Side-chain replacements in a minibinder for acyl-CoA hydrolase

The target is an acyl-CoA hydrolase from Planctomycetia: MSSPLTLSHRLVLPQDVNHHQTLYAGSLLKYALEAAYVTASQTVGPSANLVLRRVLNIECRRPVPLGTTVTIQGMPLYAARAYLVIGLVGEPWKTSRSVEEEAWLEGLMGFAQTDREGRPAPLPEDLVLGDPQELEVSDSMQKAWARILKRWKKLQTIR

The starting design is a minibinder of 91 residues: NKFKLSPEEREELKEETKRMLKEYNIRYSKSVLKDLTEEFVEAAEEAVEGEDIESKEEFLRRIIEAIRRLVEELMRRMDRLFGVDRSDFNQ

Structure prediction before any mutation:
Amino acid sequence: MSSPLTLSHRLVLPQDVNHHQTLYAGSLLKYALEAAYVTASQTVGPSANLVLRRVLNIECRRPVPLGTTVTIQGMPLYAARAYLVIGLVGEPWKTSRSVEEEAWLEGLMGFAQTDREGRPAPLPEDLVLGDPQELEVSDSMQKAWARILKRWKKLQTIR
Amino acid sequence: NKFKLSPEEREELKEETKRMLKEYNIRYSKSVLKDLTEEFVEAAEEAVEGEDIESKEEFLRRIIEAIRRLVEELMRRMDRLFGVDRSDFNQ
């Protein structure tokens, strides 16, 4: 079995698009946050009490037309005692009129685990993290995950 | 002062870096951890490159100290970024 990977599917509806008939930035952010939260919640399990702390990176790399069905891959990439980072990649999509062969979305989202008073609380010790190198995916998706890892590494200022 | 790491020493330092990260409860996937530990060792080598070092033993000690500083800086940066105070976990 490959690394843990959460798939989220959305249909782009008329209320989700701008006047150019492409996915509106606000709706895109909502899709990304929902995919990230579902991924994080599945990673943590029943004890999850997660708060979004940071949108570390979000890039809409390609416009998405009205009527497109999109899939967002979510993967847990990093955990510390009380915080978790989720990577996101929007898969290439196809409609009857258009083909997009490149990933349309890349994102990094950070969540904190909290107690009832909103204070940091420990994540489970047995969390399972994903490994993008274990994915059996197209070249385009491999490159998208590699870019996400490069950005995550850069945010940690190790260079 | 042009000491260099042997392949064996490099691997040992990567394993020590993994232990330091685990001590701080910093977790990554296997392939990400591999890349990051390599980068920590490389950054530590660069950090000591211009120093006046008299022995291989001192060279290795300084590299280990440099790695620890990098791991602690990572920890502090991540805690600040997410607003987590590690003292809240002391029981």

The site on the target includes strand residues R53, R54 and L56, a strand-loop-strand stretch from P76 to V85, loop residues between R119 and D131, and the helix and tail from L149 to R159. All structures and binding outcomes here are computed, and none has been tested experimentally. Each step makes one replacement in the incumbent, the best binder so far.

Predicted affinity for the target after S29Y is reduced. A small serine in a binder loop becomes a bulky tyrosine, but neither version can be placed reliably on the target, so contacts cannot explain the drop.

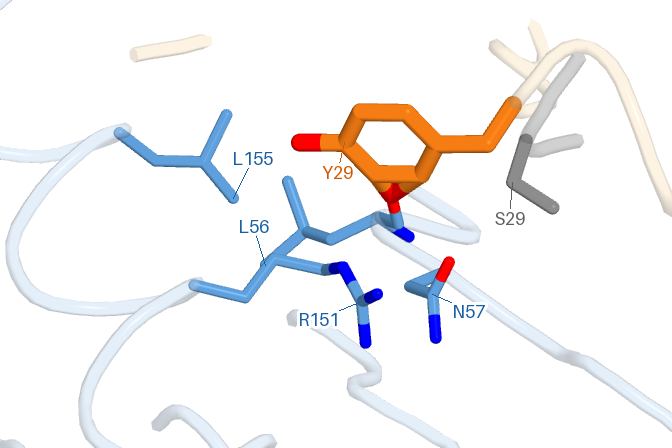
S29Y near target L56, N57, R151 and L155, with the old binder overlaid on the new pose, the old side chain gray, the new one orange and target residues blue. Only one of the repeated predictions is pictured each time, with dashes for its possible hydrogen bonds; the discussion ignores those that don't recur across predictions.

Under K30R, modeled affinity moves downward. Arginine preserves the positive charge at this position in the binder's second helix. The binding mode remains uncertain, as does the cause of the loss.

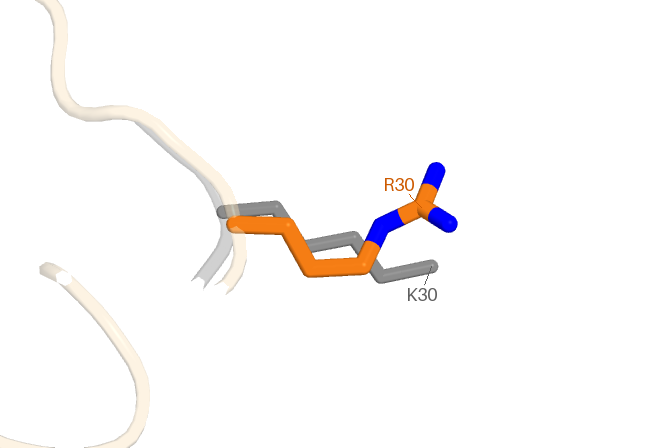
K30R, with the old binder overlaid on the new pose and no target residue close enough to draw.

Should M78V be adopted, the target is expected to be held about as tightly. Valine is a shorter, branched substitute for this third-helix methionine, but neither yields a trustworthy pose. The starting design remains the incumbent.

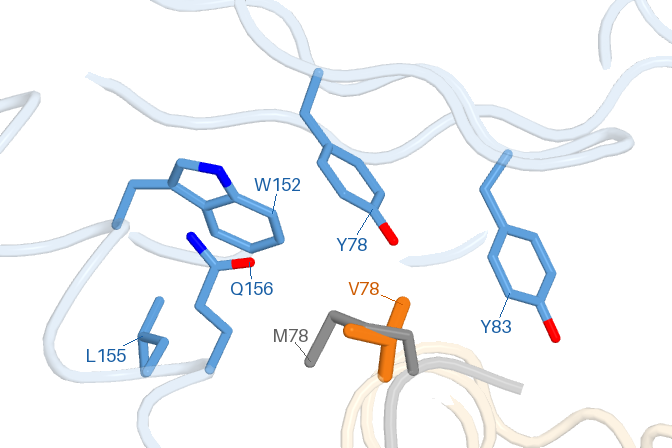
M78V with target Y78, Y83, W152, L155 and Q156.

Benchmarked against the incumbent, the L74H variant ranks far higher for predicted binding. The binder now has a well-defined pose, in which the new histidine on its third helix hydrogen-bonds to target Y78 and rests against Y78 and Q156. Histidine offers a flat ring with polar nitrogens, and a directional bond that leucine cannot make plausibly helps fix the orientation. L74H is carried forward.

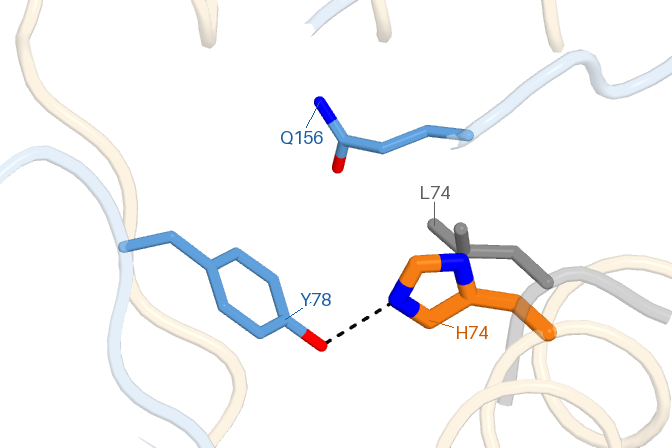
L74H with target Y78 and Q156.

Computed affinity after K30Y is reduced. Both lysine and tyrosine only graze target D131. Removing a positive charge near that aspartate may hurt, as may binder R86 approaching the similarly charged target R81. Charge cannot explain the earlier loss with arginine, however, so the preference for lysine is unresolved.

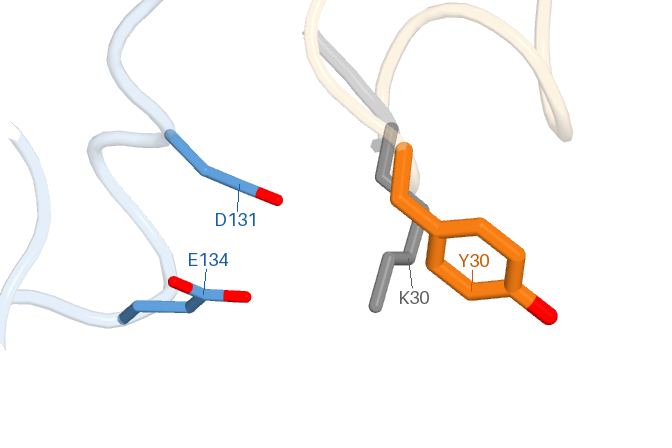
K30Y with target D131 and E134.

Under F40L, predicted affinity hardly moves. Leucine on the second helix leans on target I158 just as phenylalanine does. Binder L36 and H74 also reach I158, while binder E42 and E46 lose their salt bridges to target R159. The aromatic ring appears dispensable, but with no clear gain the incumbent stays.

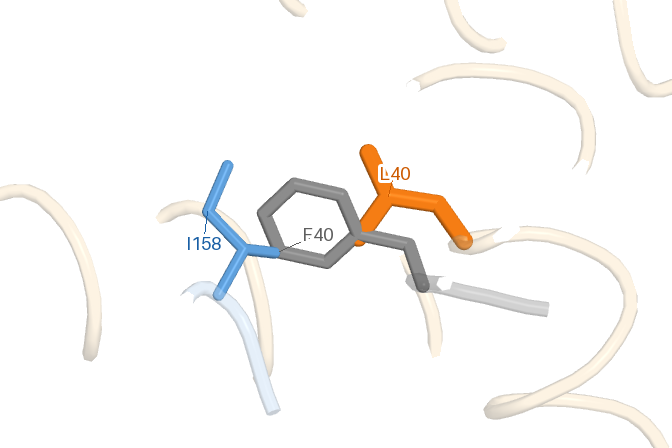
F40L with target I158.

Should R27L be adopted, the target is predicted to be held more weakly. Both residues pair the binder's strand with target A79 through a backbone hydrogen bond. Arginine also bonds to the backbone of target P124 and E125, which a hydrocarbon side chain cannot do. Leucine's new contact with target L129 apparently fails to compensate.

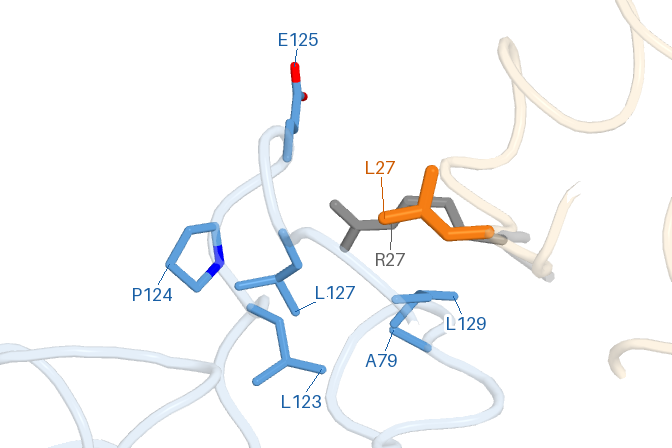
R27L with target A79, P124, E125 and L129.

Set against the incumbent, R77Q ranks about equally for modeled binding and is not kept. The third-helix arginine hydrogen-bonds to the backbone of target Q156 and T157, whereas glutamine bonds only to T157. A neutral polar side chain seems adequate here.

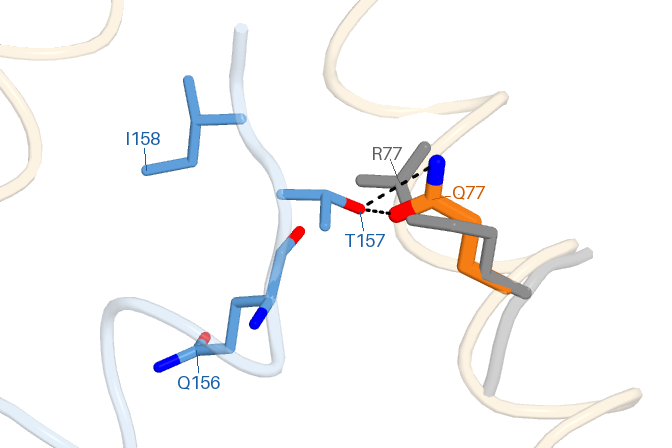
R77Q with target Q156, T157 and I158.

Predicted affinity after F82Q is sharply reduced. Phenylalanine lies against target R53, Y83, G110 and F111, and its backbone hydrogen-bonds to R53. Glutamine retains only the Y83 contact, and binder H74 and M75 lose hold of target Y78 and A80, respectively. The large nonpolar ring probably anchors this end of the third helix in a way a flexible amide cannot.

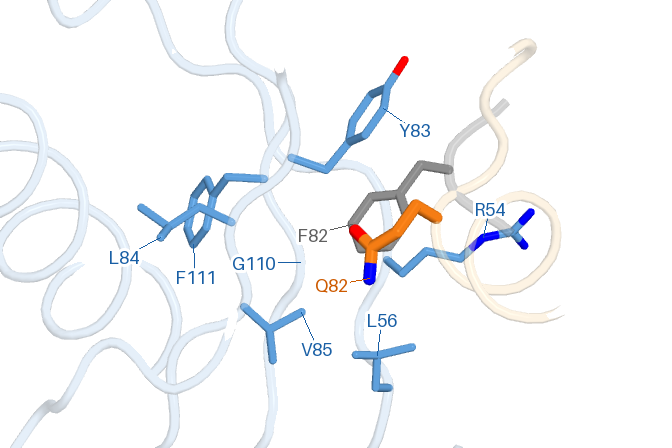
F82Q with target Y83, V85, G110, F111 and neighbors.

Under I26K, computed affinity falls. Like isoleucine, lysine reaches from the binder's strand to target Y78 and A80, and it adds a hydrogen bond to target Y83. Yet binder H74 disengages from Y78, and binder Y28 loses its hydrogen bond to target Q156. A charge in this largely nonpolar cluster may cost more than the new bond returns.

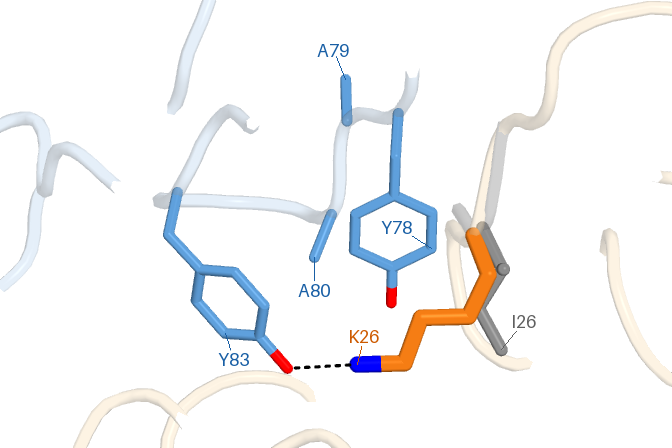
I26K with target Y78, A79, A80 and Y83.

Should M78F be adopted, a weaker hold on the target is expected. Methionine nestles against target Y78 and Y83, and phenylalanine touches A80 and W152 as well. However, the hydrogen bond from binder H74 to Y78 disappears. The rigid ring may crowd its neighbors, so touching more residues need not mean a better fit.

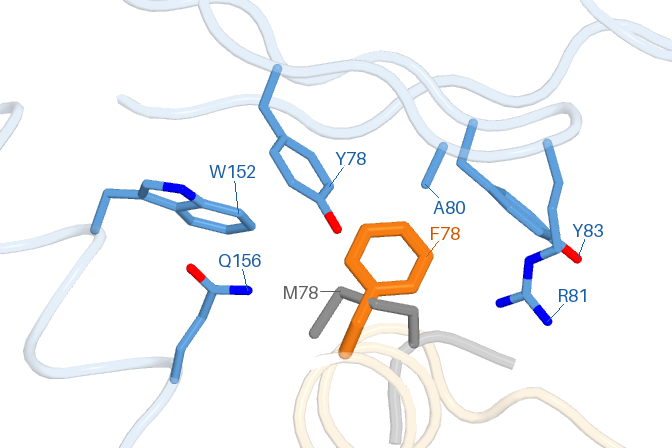
M78F with target Y78, A80, Y83 and W152.

Compared with the incumbent, L70N ranks about the same for predicted binding and is left behind. Either side chain merely brushes target I158 from the third helix, which may be why a switch to polar chemistry matters little.

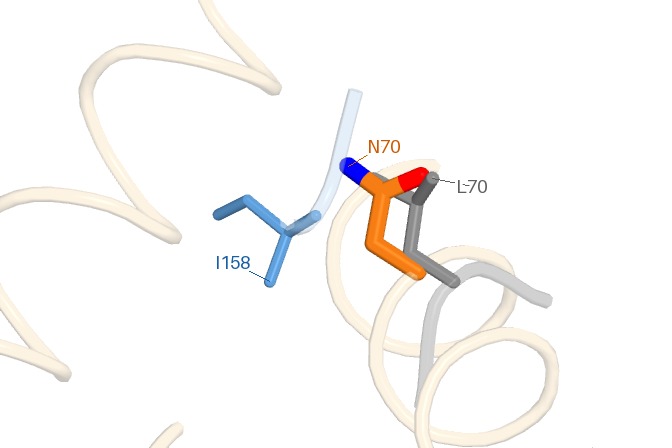
L70N with target I158.

Modeled affinity after M75Q is reduced. Methionine on the third helix sits against target A80 and R81, while the similarly sized glutamine finds no lasting partner. Binder H74 again lets go of target Y78. This suggests that methionine's nonpolar character helps seat the helix.

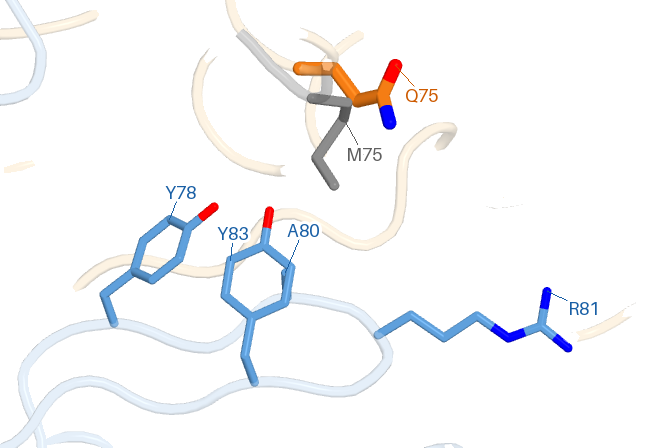
M75Q with target Y78, A80, R81 and Y83.

Under F40D, predicted affinity stays roughly level, and the incumbent stands. Aspartate gives up the contact with target I158, and the salt bridges to target R159 vanish, while new contacts include binder L81 with target W152. Together with F40L, this implies that position 40 contributes little to binding.

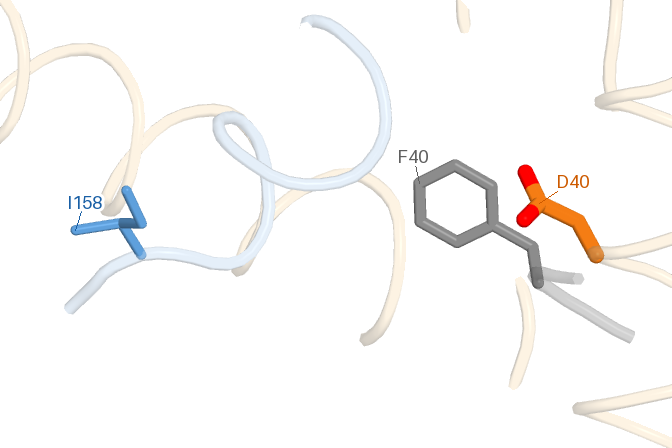
F40D with target I158.

Should D88Y be adopted, the target is predicted to be held about equally tightly. Neither residue, on the binder's fourth helix, engages the target consistently, so the added ring presumably has little to grip. The aspartate stays.

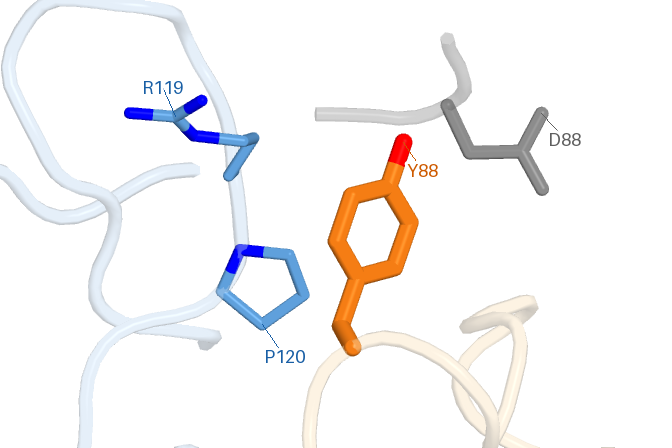
D88Y with target R119 and P120, the old binder overlaid on the new pose.

Benchmarked against the incumbent, Y28I ranks higher for predicted binding. Tyrosine on the binder's strand contacts target Y78 and hydrogen-bonds to Q156, while isoleucine keeps only the Y78 contact. The gains appear nearby: binder S29 forms a backbone-to-backbone hydrogen bond with target L77, and binder V32 meets target W152. Isoleucine is smaller and favors strand geometry, so it may let the two chains pair over a longer stretch. Y28I is carried forward.

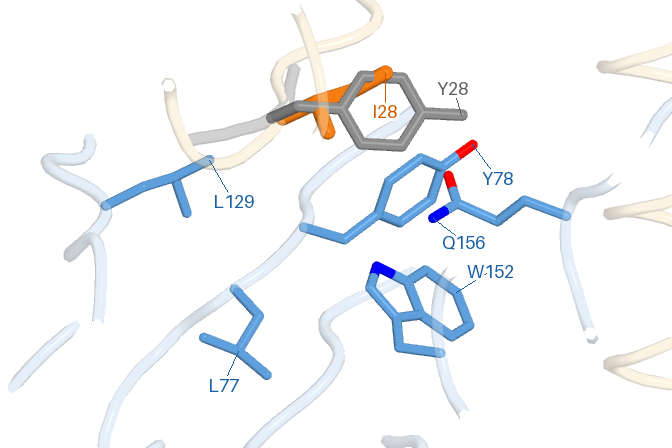
Y28I with target L77, Y78, L129, W152 and Q156.

The best design overall is Y28I+L74H, which has a confidently modeled interface and ranks far above the start for predicted binding: NKFKLSPEEREELKEETKRMLKEYNIRISKSVLKDLTEEFVEAAEEAVEGEDIESKEEFLRRIIEAIRRLVEEHMRRMDRLFGVDRSDFNQ

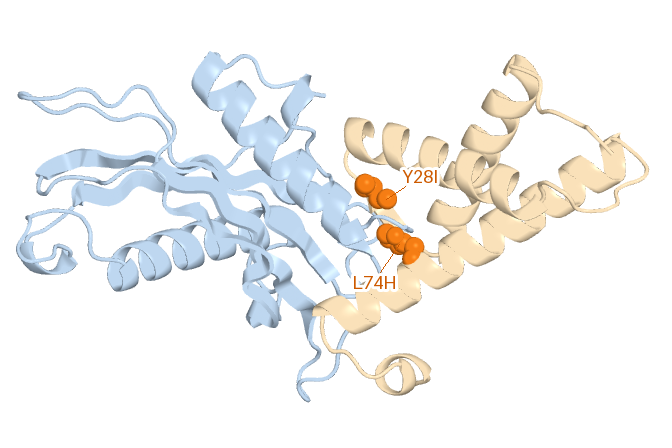
The whole final complex, with the target pale blue, the binder pale orange and the side chains of Y28I+L74H as orange spheres.

The predictions favor a binder that grips the region around target Y78 with both a strand and a helix. On the binder's strand, they favor compact nonpolar side chains at 26 and 28, backbone pairing with target L77 and A79, and arginine at 27 to reach the backbone of target P124 and E125. Along the third helix, they favor histidine at 74, flexible nonpolar methionines at 75 and 78, and phenylalanine at 82 against target Y83, V85 and G110.

Binder positions 40, 70, 77 and 88 tolerate the replacements tried, while serine at 29 and lysine at 30 outrank their alternatives for less certain reasons. The predictions argue against lysine at 26, leucine at 27, glutamine at 75 or 82, and aromatic bulk at 28 or 78. Above all, they favor preserving the hydrogen bond between binder H74 and target Y78: every replacement that breaks it lowers predicted binding, even when new contacts form elsewhere.